# A nanobody interface around a tryptophan of a DNA repair methyltransferase

A helical tryptophan, with an arginine about one turn to either side, marks this site on the methylated-DNA--[protein]-cysteine S-methyltransferase from Bacillaceae.

Target sequence: MNKGFFDQVYDLVAQIPRGHVVSYSQVAGMLEQPHNARVVGWAMRQSPPERNLPSHRVVKKSGELAPGFKNQRHLLEQEGVTFDQKGRVQMKQHNWNR

Starting nanobody: QVQLVESGGGLVQAGGSLRLSCAASGFTFSTEDMGWYRQAPGKQRELVAAISDEGEKYYADFVKGRFTISRGNAKNTVYLQMNSLSVEDTAVYYCATMPPDSHEPSPNDYWGQGTQVTVSS

Here is the predicted structure of the unmutated complex.
């Protein structure tokens, strides 16, 4: 089945387990396009609301949250995700490795 | 205060070309990612092309090779050169800001009013 790249992003993000996070570059790498992390970000902006994607589970490689996503930290904390003193997700503990 | 004004649409025969422009004001254009979208009647709006603040470009699979996105930061303008047009390209074309570091859909994303492109056979 030949899905567009955006739909492949959405299918992958839907699989991220509760309490785990991935980075934009990890999503791009899992889809065999490791140089397209910015395109992953653009896909996330276009995500259809009816899919109810766990968009809060996508973070920057450093663990930094999206600045425009005001409740992202709260949603992750409800899932048991922990943060360092700088407000970054503790990636060693919460990063989804498939 | 943010304004995006598209121009350059119109009626063109299949195989023809159009150049769309989007004049931006009300924000710091040089630091924003910009995109062109289109929507045909009865279809969902879809991303056509995008360009980062640093000039990195993306094209949807259906337009790769025929269209070119570019930006002129001195003129606060983003462009879409469309060549080899076919009837399937008929749609309203919109430019939009793509606010940095936001990946959640937002009602505050800014869009132009759109410009009609009609390709006749």
């Amino acid at each position: 089945m030949n899905k567009g790249f955006f739909d492949q992003v959405y299918d992958l993000v839907a699989q991220i387990p509760r309490g785990h996070v991935v980075s934009y570059s990890q999503v791009a790498g899992m889809l065999e396009q490791p140089h397209n992390a910015r395109v992953v970000g653009w896909a996330m902006r276009q995500s259809p609301p009816e899919r109810n994607l766990p968009s809060h589970r996508v973070v920057k490689k450093s663990g930094e949250l999206a600045p425009g996503f005001k409740n992202q930290r709260h949603l992750l904390e409800q899932e048991g995700v922990t943060f360092d003193q700088k407000g970054r997700v503790q990636m060693k503990q919460h990063n989804w490795n498939r | 205060q943010v304004q995006l004004v598209e121009s350059g649409g119109g009626l063109v025969q299949a195989g023809g070309s159009l150049r769309l422009s989007c004049a931006a004001s009300g924000f710091t254009f040089s630091t924003e990612d910009m995109g062109w979208y289109r929507q045909a009647p009865g279809k969902q709006r879809e991303l056509v092309a995008a360009i980062s603040d640093e000039g990195e470009k993306y094209y949807a699979d259906f337009v790769k090779g025929r269209f070119t996105i570019s930006r002129g930061n001195a003129k606060n303008t983003v462009y879409l050169q469309m060549n080899s047009l076919s009837v399937e390209d008929t749609a309203v074309y919109y430019c939009a800001t793509m606010p940095p570091d936001s990946h959640e859909p937002s009602p505050n994303d800014y869009w132009g009013q759109g410009t009609q492109v009609t390709v006749s056979s």

All structures and outcomes here are computed, and none has been confirmed by experiment. Numbering runs sequentially along each chain rather than following an antibody scheme. Mutations are always in the binder, and each variant is made from and compared with the incumbent, the best design so far.

## The CDR loops across the site

The mutation p.Glu56Ile replaces a CDR2 glutamate that only grazes target His35, Arg38 and Trp42. Predicted binding rises, and the variant becomes the incumbent. Ile56 lightly touches target Asn36 and Trp42, while binder His103 loses a backbone hydrogen bond to target Arg45. These contacts explain little, although a nonpolar side chain may suit the neighbourhood of the indole better than a carboxylate.

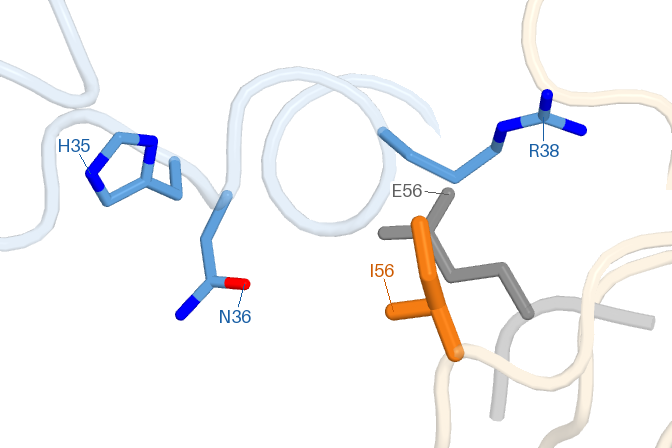
The p.Glu56Ile site, with the old side chain in gray, the new in orange, and target His35, Asn36 and Arg38 in blue. Each close-up shows one of several predicted models, with close polar atoms joined by dashes; the text follows the consensus of the predictions, so the two can differ.

The next variant combines p.Ser52Trp and p.His103Ile. In CDR2, Ser52 lies against target Arg38 and Trp42. In CDR3, His103 hydrogen-bonds to target Tyr24 and the Ser55 backbone, among Met44, Val58, Ala66 and Phe69. The computed result is a large loss in affinity. No reliable pose emerges, so crowding by the tryptophan and loss of the histidine's bonds both remain possible causes.

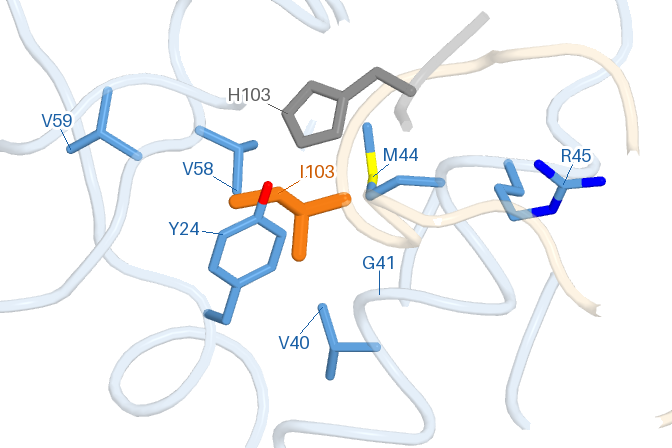
The p.His103Ile site, overlaid on the earlier pose near target Tyr24, Met44, Arg45 and Val58.

In p.Asp33Phe with p.Pro100His, CDR1 gives up an aspartate that forms a salt bridge with target Arg38 and a hydrogen bond to Trp42, and CDR3 a proline resting on target Arg38 and Gly41. The pair is predicted to be unfavorable for binding. The new contacts are uncertain; losing the charge pair is a plausible cause, but the mutations cannot be separated.

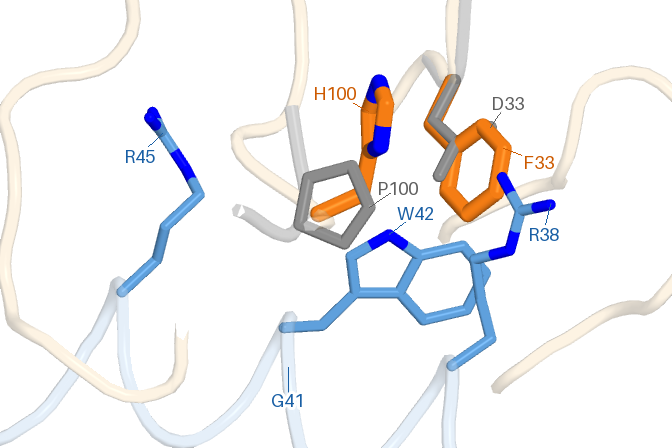
Mutations p.Asp33Phe and p.Pro100His, overlaid on the earlier pose beside target Arg38, Gly41, Trp42 and Arg45.

Alone, p.His103Pro removes the imidazole that bonds to target Tyr24 and the Ser55 backbone. Modelled recognition of the target is poorer, and the histidine stays. The binder cannot be placed with confidence, which suggests that, in this sequence background, proline does not make up for the histidine's interactions.

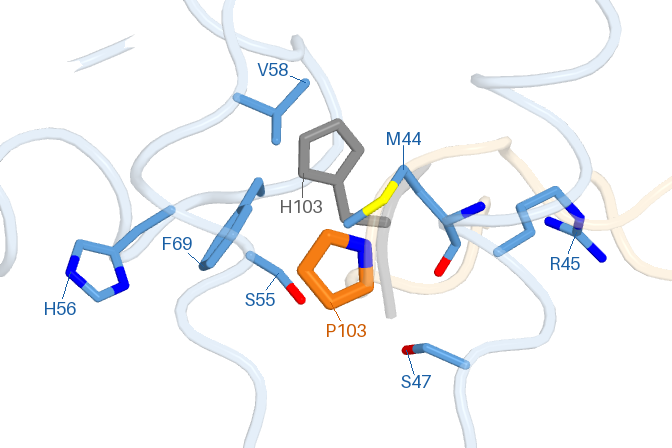
The p.His103Pro site, overlaid on the earlier pose near target Met44, Ser55, Val58 and Phe69.

Mutations p.Lys57Leu and p.Glu104Val replace a CDR2 lysine with no persistent target contact and a CDR3 glutamate lying against target Phe69. Predicted affinity moves upward, and both are carried forward. Leu57 brushes target Trp42, and Val104 covers target Gly68 and Phe69. Binder Ile56 also settles against the tryptophan, and binder Ser102 gains a backbone hydrogen bond to target Arg45. Exchanging charges for hydrocarbon beside aromatic rings probably helps, although either mutation could be responsible.

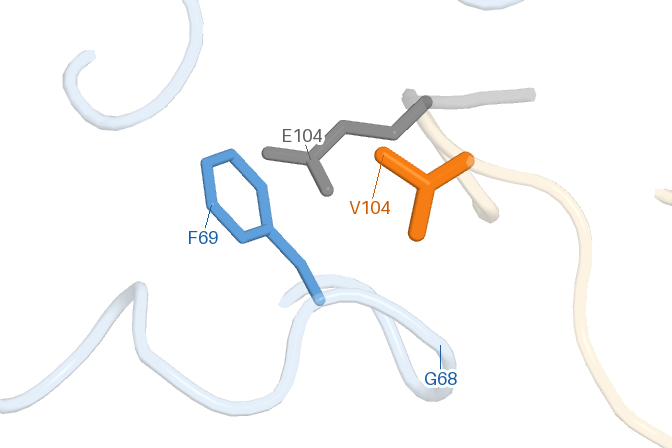
The p.Glu104Val site beside target Gly68 and Phe69.

The mutation p.Asp109Glu lengthens the CDR3 side chain that forms a salt bridge with target Arg45. Binding is expected to rise, and Glu109 joins the incumbent. The bridge persists and binder Pro105 now meets the same arginine, although binder Ile56, Met98 and Asp101 lose contacts. The extra methylene may let the charges pair with less strain.

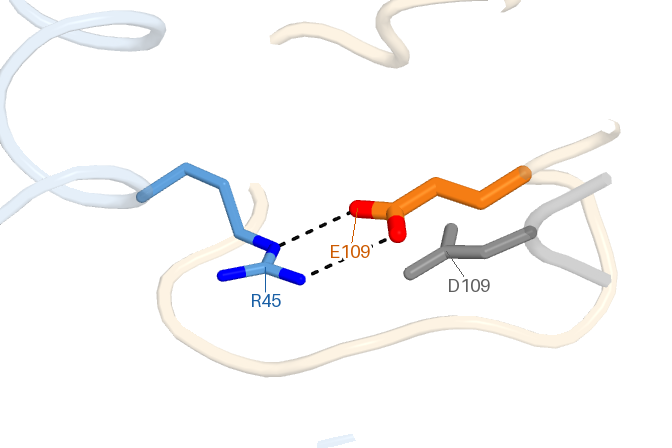
The p.Asp109Glu site facing target Arg45.

## CDR2 and target Trp42

With p.Tyr58Lys, a flexible cation replaces a ring that rests on target Phe6, Val39 and Trp42. The prediction is a large loss in affinity. No dependable pose is found, but lysine is presumably a poor substitute for a broad aromatic face on this hydrophobic patch.

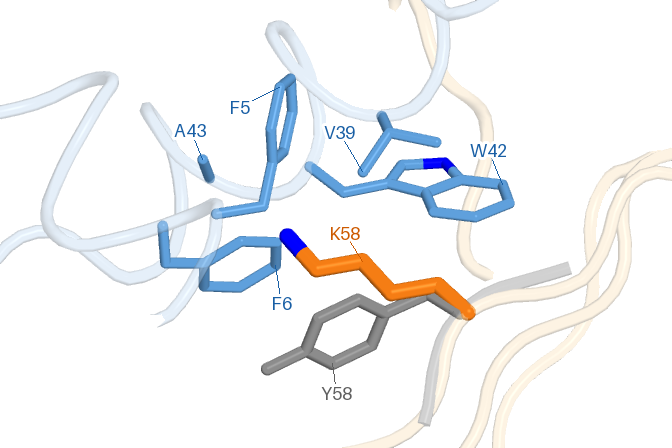
The p.Tyr58Lys site, overlaid on the earlier pose near target Phe6, Val39 and Trp42.

Another variant pairs p.Ser52Trp with p.Leu57Met, changing the serine against target Arg38 and Trp42 and a leucine that now skims target Val39 and Trp42. The combination is modelled as strongly unfavorable for binding. Its contacts cannot be assigned reliably. Suspicion falls on binder Trp52, common to two large losses, although neither variant isolates it.

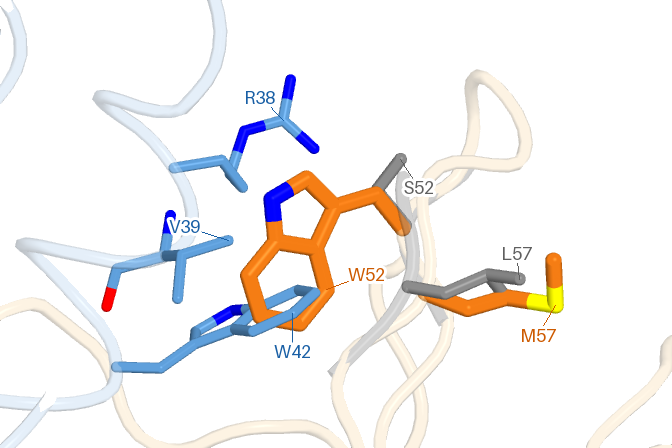
Mutations p.Ser52Trp and p.Leu57Met, overlaid on the earlier pose beside target Arg38, Val39 and Trp42.

The single mutation p.Ser52Gln puts a longer polar side chain at the same contact with target Arg38 and Trp42. Predicted recognition is far poorer. Gln52 hardly reaches the arginine, the pose shifts, and hydrogen bonds from binder Asp33 to target Trp42 and from binder Tyr37 to target Gln46 disappear. Polarity is evidently insufficient, and the position probably has room only for a small residue.

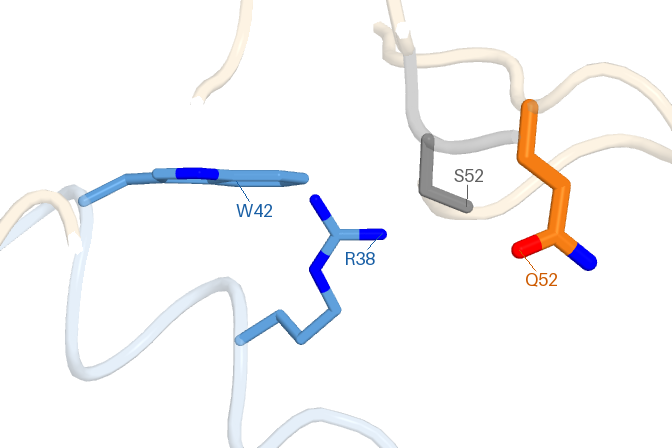
The p.Ser52Gln site beside target Arg38 and Trp42.

Mutations p.Ala50Val and p.Ser102Ile enlarge a CDR2 alanine lying on target Trp42 and a CDR3 serine in faint contact with target Arg45 and Pro67. Computed affinity moves sharply downward. Val50 still meets the tryptophan, and Ile102 reaches target Tyr24 and Gly41 while forming a backbone hydrogen bond with Arg45. However, binder Asp101 loses its packing against target Tyr24 and Lys60, as does binder Pro105 against target Arg45. The added bulk may displace more useful contacts than it creates.

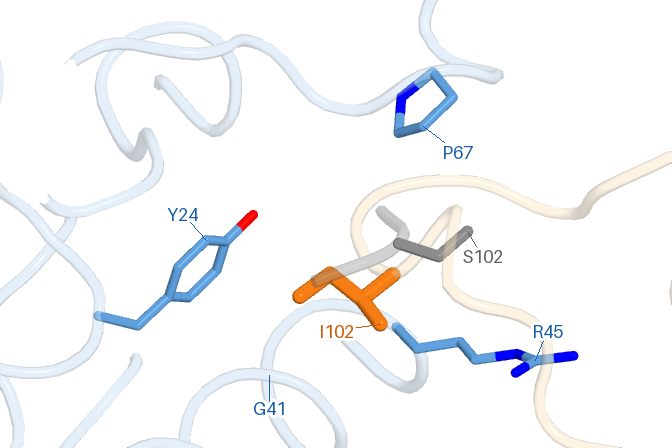
The p.Ser102Ile site among target Tyr24, Gly41, Arg45 and Pro67.

With p.Ala50Leu, only the methyl group against target Trp42 is enlarged. Predicted binding drops, leaving the incumbent unchanged. Leu50 keeps the contact and binder Met98 gains one with target Arg45, so the contacts do not explain the decline. A close fit between alanine and the indole would be consistent with both the valine and leucine variants.

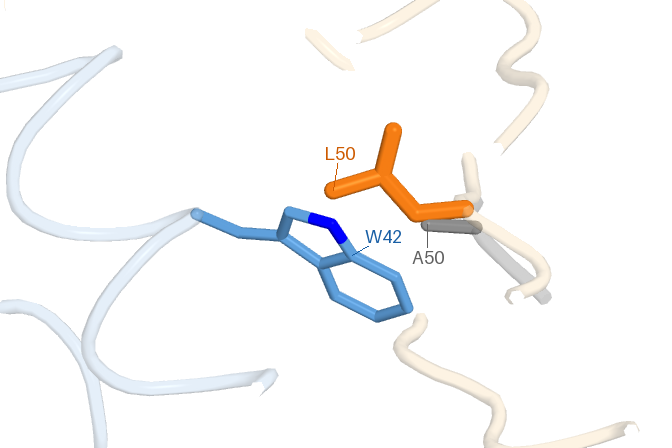
The p.Ala50Leu site against target Trp42.

## The target's Phe69 loop and helical arginines

The mutation p.His103Pro recurs in an incumbent that now carries Leu57, Val104 and Glu109, with the histidine still bonded to target Tyr24 and the Ser55 backbone. The prediction is a gain in affinity, and Pro103 is retained. It nestles against target Met44, Ser55 and Phe69; binder Asp101 and Ser106 gain contact with target Pro67, and binder Met98 recovers a backbone hydrogen bond to target Trp42. Because the same mutation was unfavorable earlier, proline's constrained backbone may suit CDR3 only after the intervening changes.

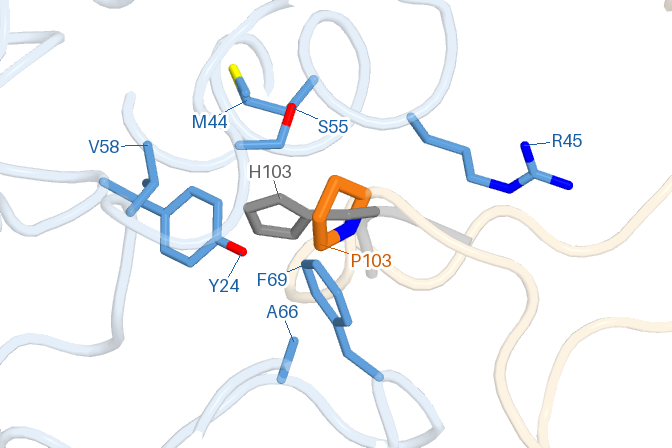
The p.His103Pro site among target Tyr24, Met44, Ser55 and Phe69.

Together, p.Asp33Ser and p.Ser52Arg alter two residues that contact target Arg38 and Trp42, the aspartate through a salt bridge and a hydrogen bond. The pair is predicted to be very unfavorable for binding. In a shifted pose, Ser33 has no lasting contact and Arg52 merely grazes target His35. Removing an acid and adding a bulky cation beside a target arginine probably spoils both charge and shape complementarity.

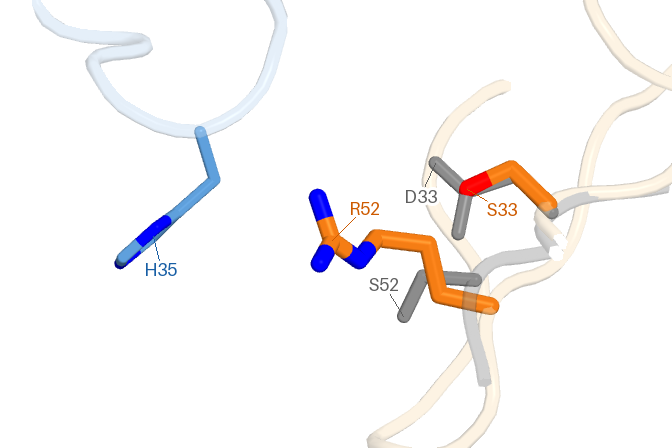
Mutations p.Asp33Ser and p.Ser52Arg with target His35, the old binder overlaid on the new pose.

The mutation p.Pro105Asp replaces a CDR3 proline that leans on target Arg45. Modelled recognition is much poorer. Asp105 forms no salt bridge with that arginine and only brushes target Gly68. Binder Pro99 and Glu109 gain packing against the arginine, but binder Pro103 and Ser106 lose theirs against target Ser55 and Pro67, respectively. The proline probably helps to shape the loop.

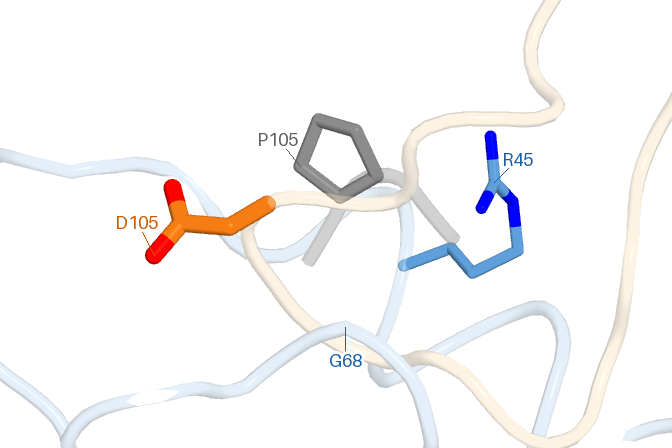
The p.Pro105Asp site with target Arg45 and Gly68.

Mutations p.Ile56Glu and p.Val104Glu restore the starting glutamates where aliphatic side chains now touch target Trp42 and Phe69, respectively. Expected affinity moves steeply downward. Glu56 lies against target Arg38 without a salt bridge, Glu104 remains on the phenylalanine, and binder Asp101 and Ser102 lose contacts with target Pro67. This agrees with a preference for nonpolar residues beside both rings, without apportioning the loss.

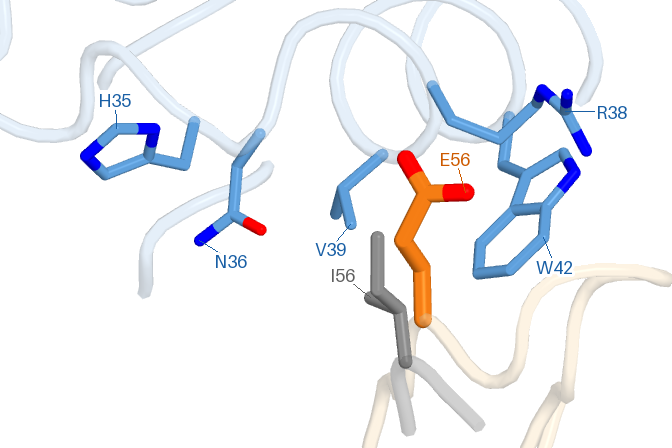
The p.Ile56Glu site near target His35, Arg38, Val39 and Trp42.

On its own, p.Asp33Ile removes the carboxylate that links target Arg38 and Trp42. Predicted binding drops steeply. There is no trustworthy pose to inspect, but isoleucine can supply neither the salt bridge nor the hydrogen bond, a likely weakness of every replacement tried here.

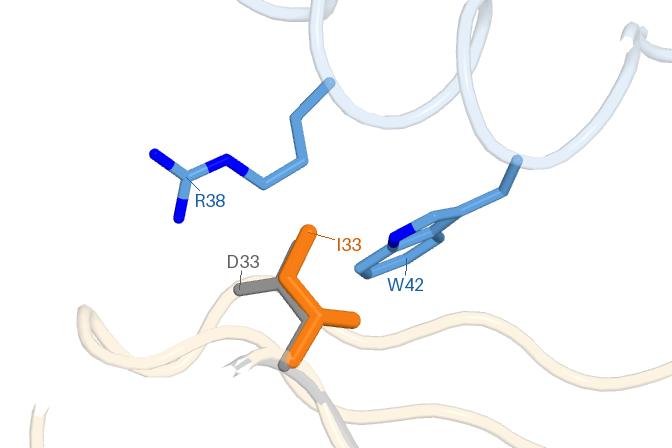
The p.Asp33Ile site, overlaid on the earlier pose beside target Arg38 and Trp42.

The mutation p.Pro100Val exchanges the CDR3 ring resting on target Arg38 for a branched side chain. The computed outcome is a large loss in affinity. Val100 keeps that contact, but binder Met98 and Asp101 lose backbone hydrogen bonds to target Trp42 and Tyr24, respectively. Proline may therefore serve mainly to hold its neighbours in position.

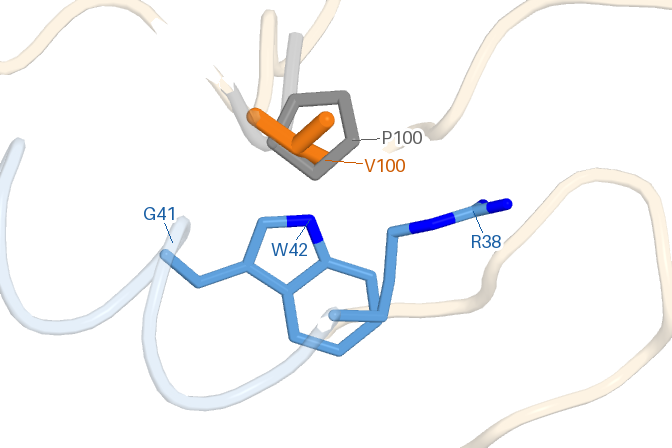
The p.Pro100Val site beside target Arg38, Gly41 and Trp42.

## The interface as a whole

The best design carries p.Glu56Ile, p.Lys57Leu, p.His103Pro, p.Glu104Val and p.Asp109Glu. Its interface is modelled confidently, and its predicted binding is far better than that of the starting nanobody.

Final sequence: QVQLVESGGGLVQAGGSLRLSCAASGFTFSTEDMGWYRQAPGKQRELVAAISDEGILYYADFVKGRFTISRGNAKNTVYLQMNSLSVEDTAVYYCATMPPDSPVPSPNEYWGQGTQVTVSS

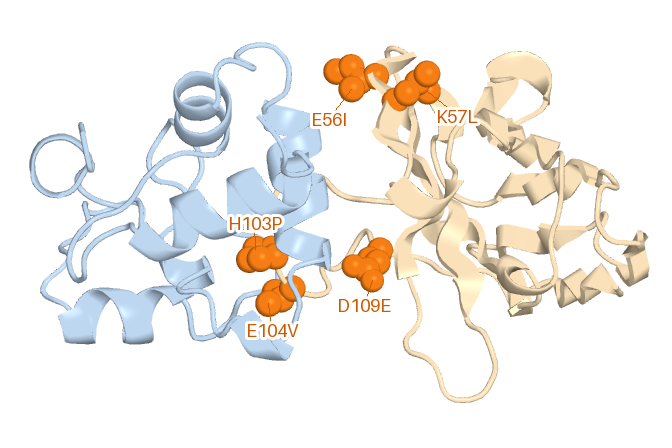
The final complex, with the target in pale blue, the binder in pale orange and the side chains that differ from the start as orange spheres.

The predictions favor a binder that surrounds target Trp42 with small residues at positions 50 and 52, an aromatic ring at 58 and an aliphatic side chain at 56. They also favor nonpolar residues at binder positions 57 and 104, although neither was changed alone. Acids answer the target's cations: binder Asp33 and Asp53 pair with Arg38, binder Glu109 with Arg45, and binder Asp101 with Lys60, though only positions 33 and 109 were varied.

In CDR3, the predictions favor prolines at 100 and 105, and at 103 in the later sequence background. The changes to avoid are added bulk at binder positions 50 and 52, and possibly 102, charge at 56 or 58, loss of the carboxylate at 33, and replacement of the prolines that lie against the target's arginines.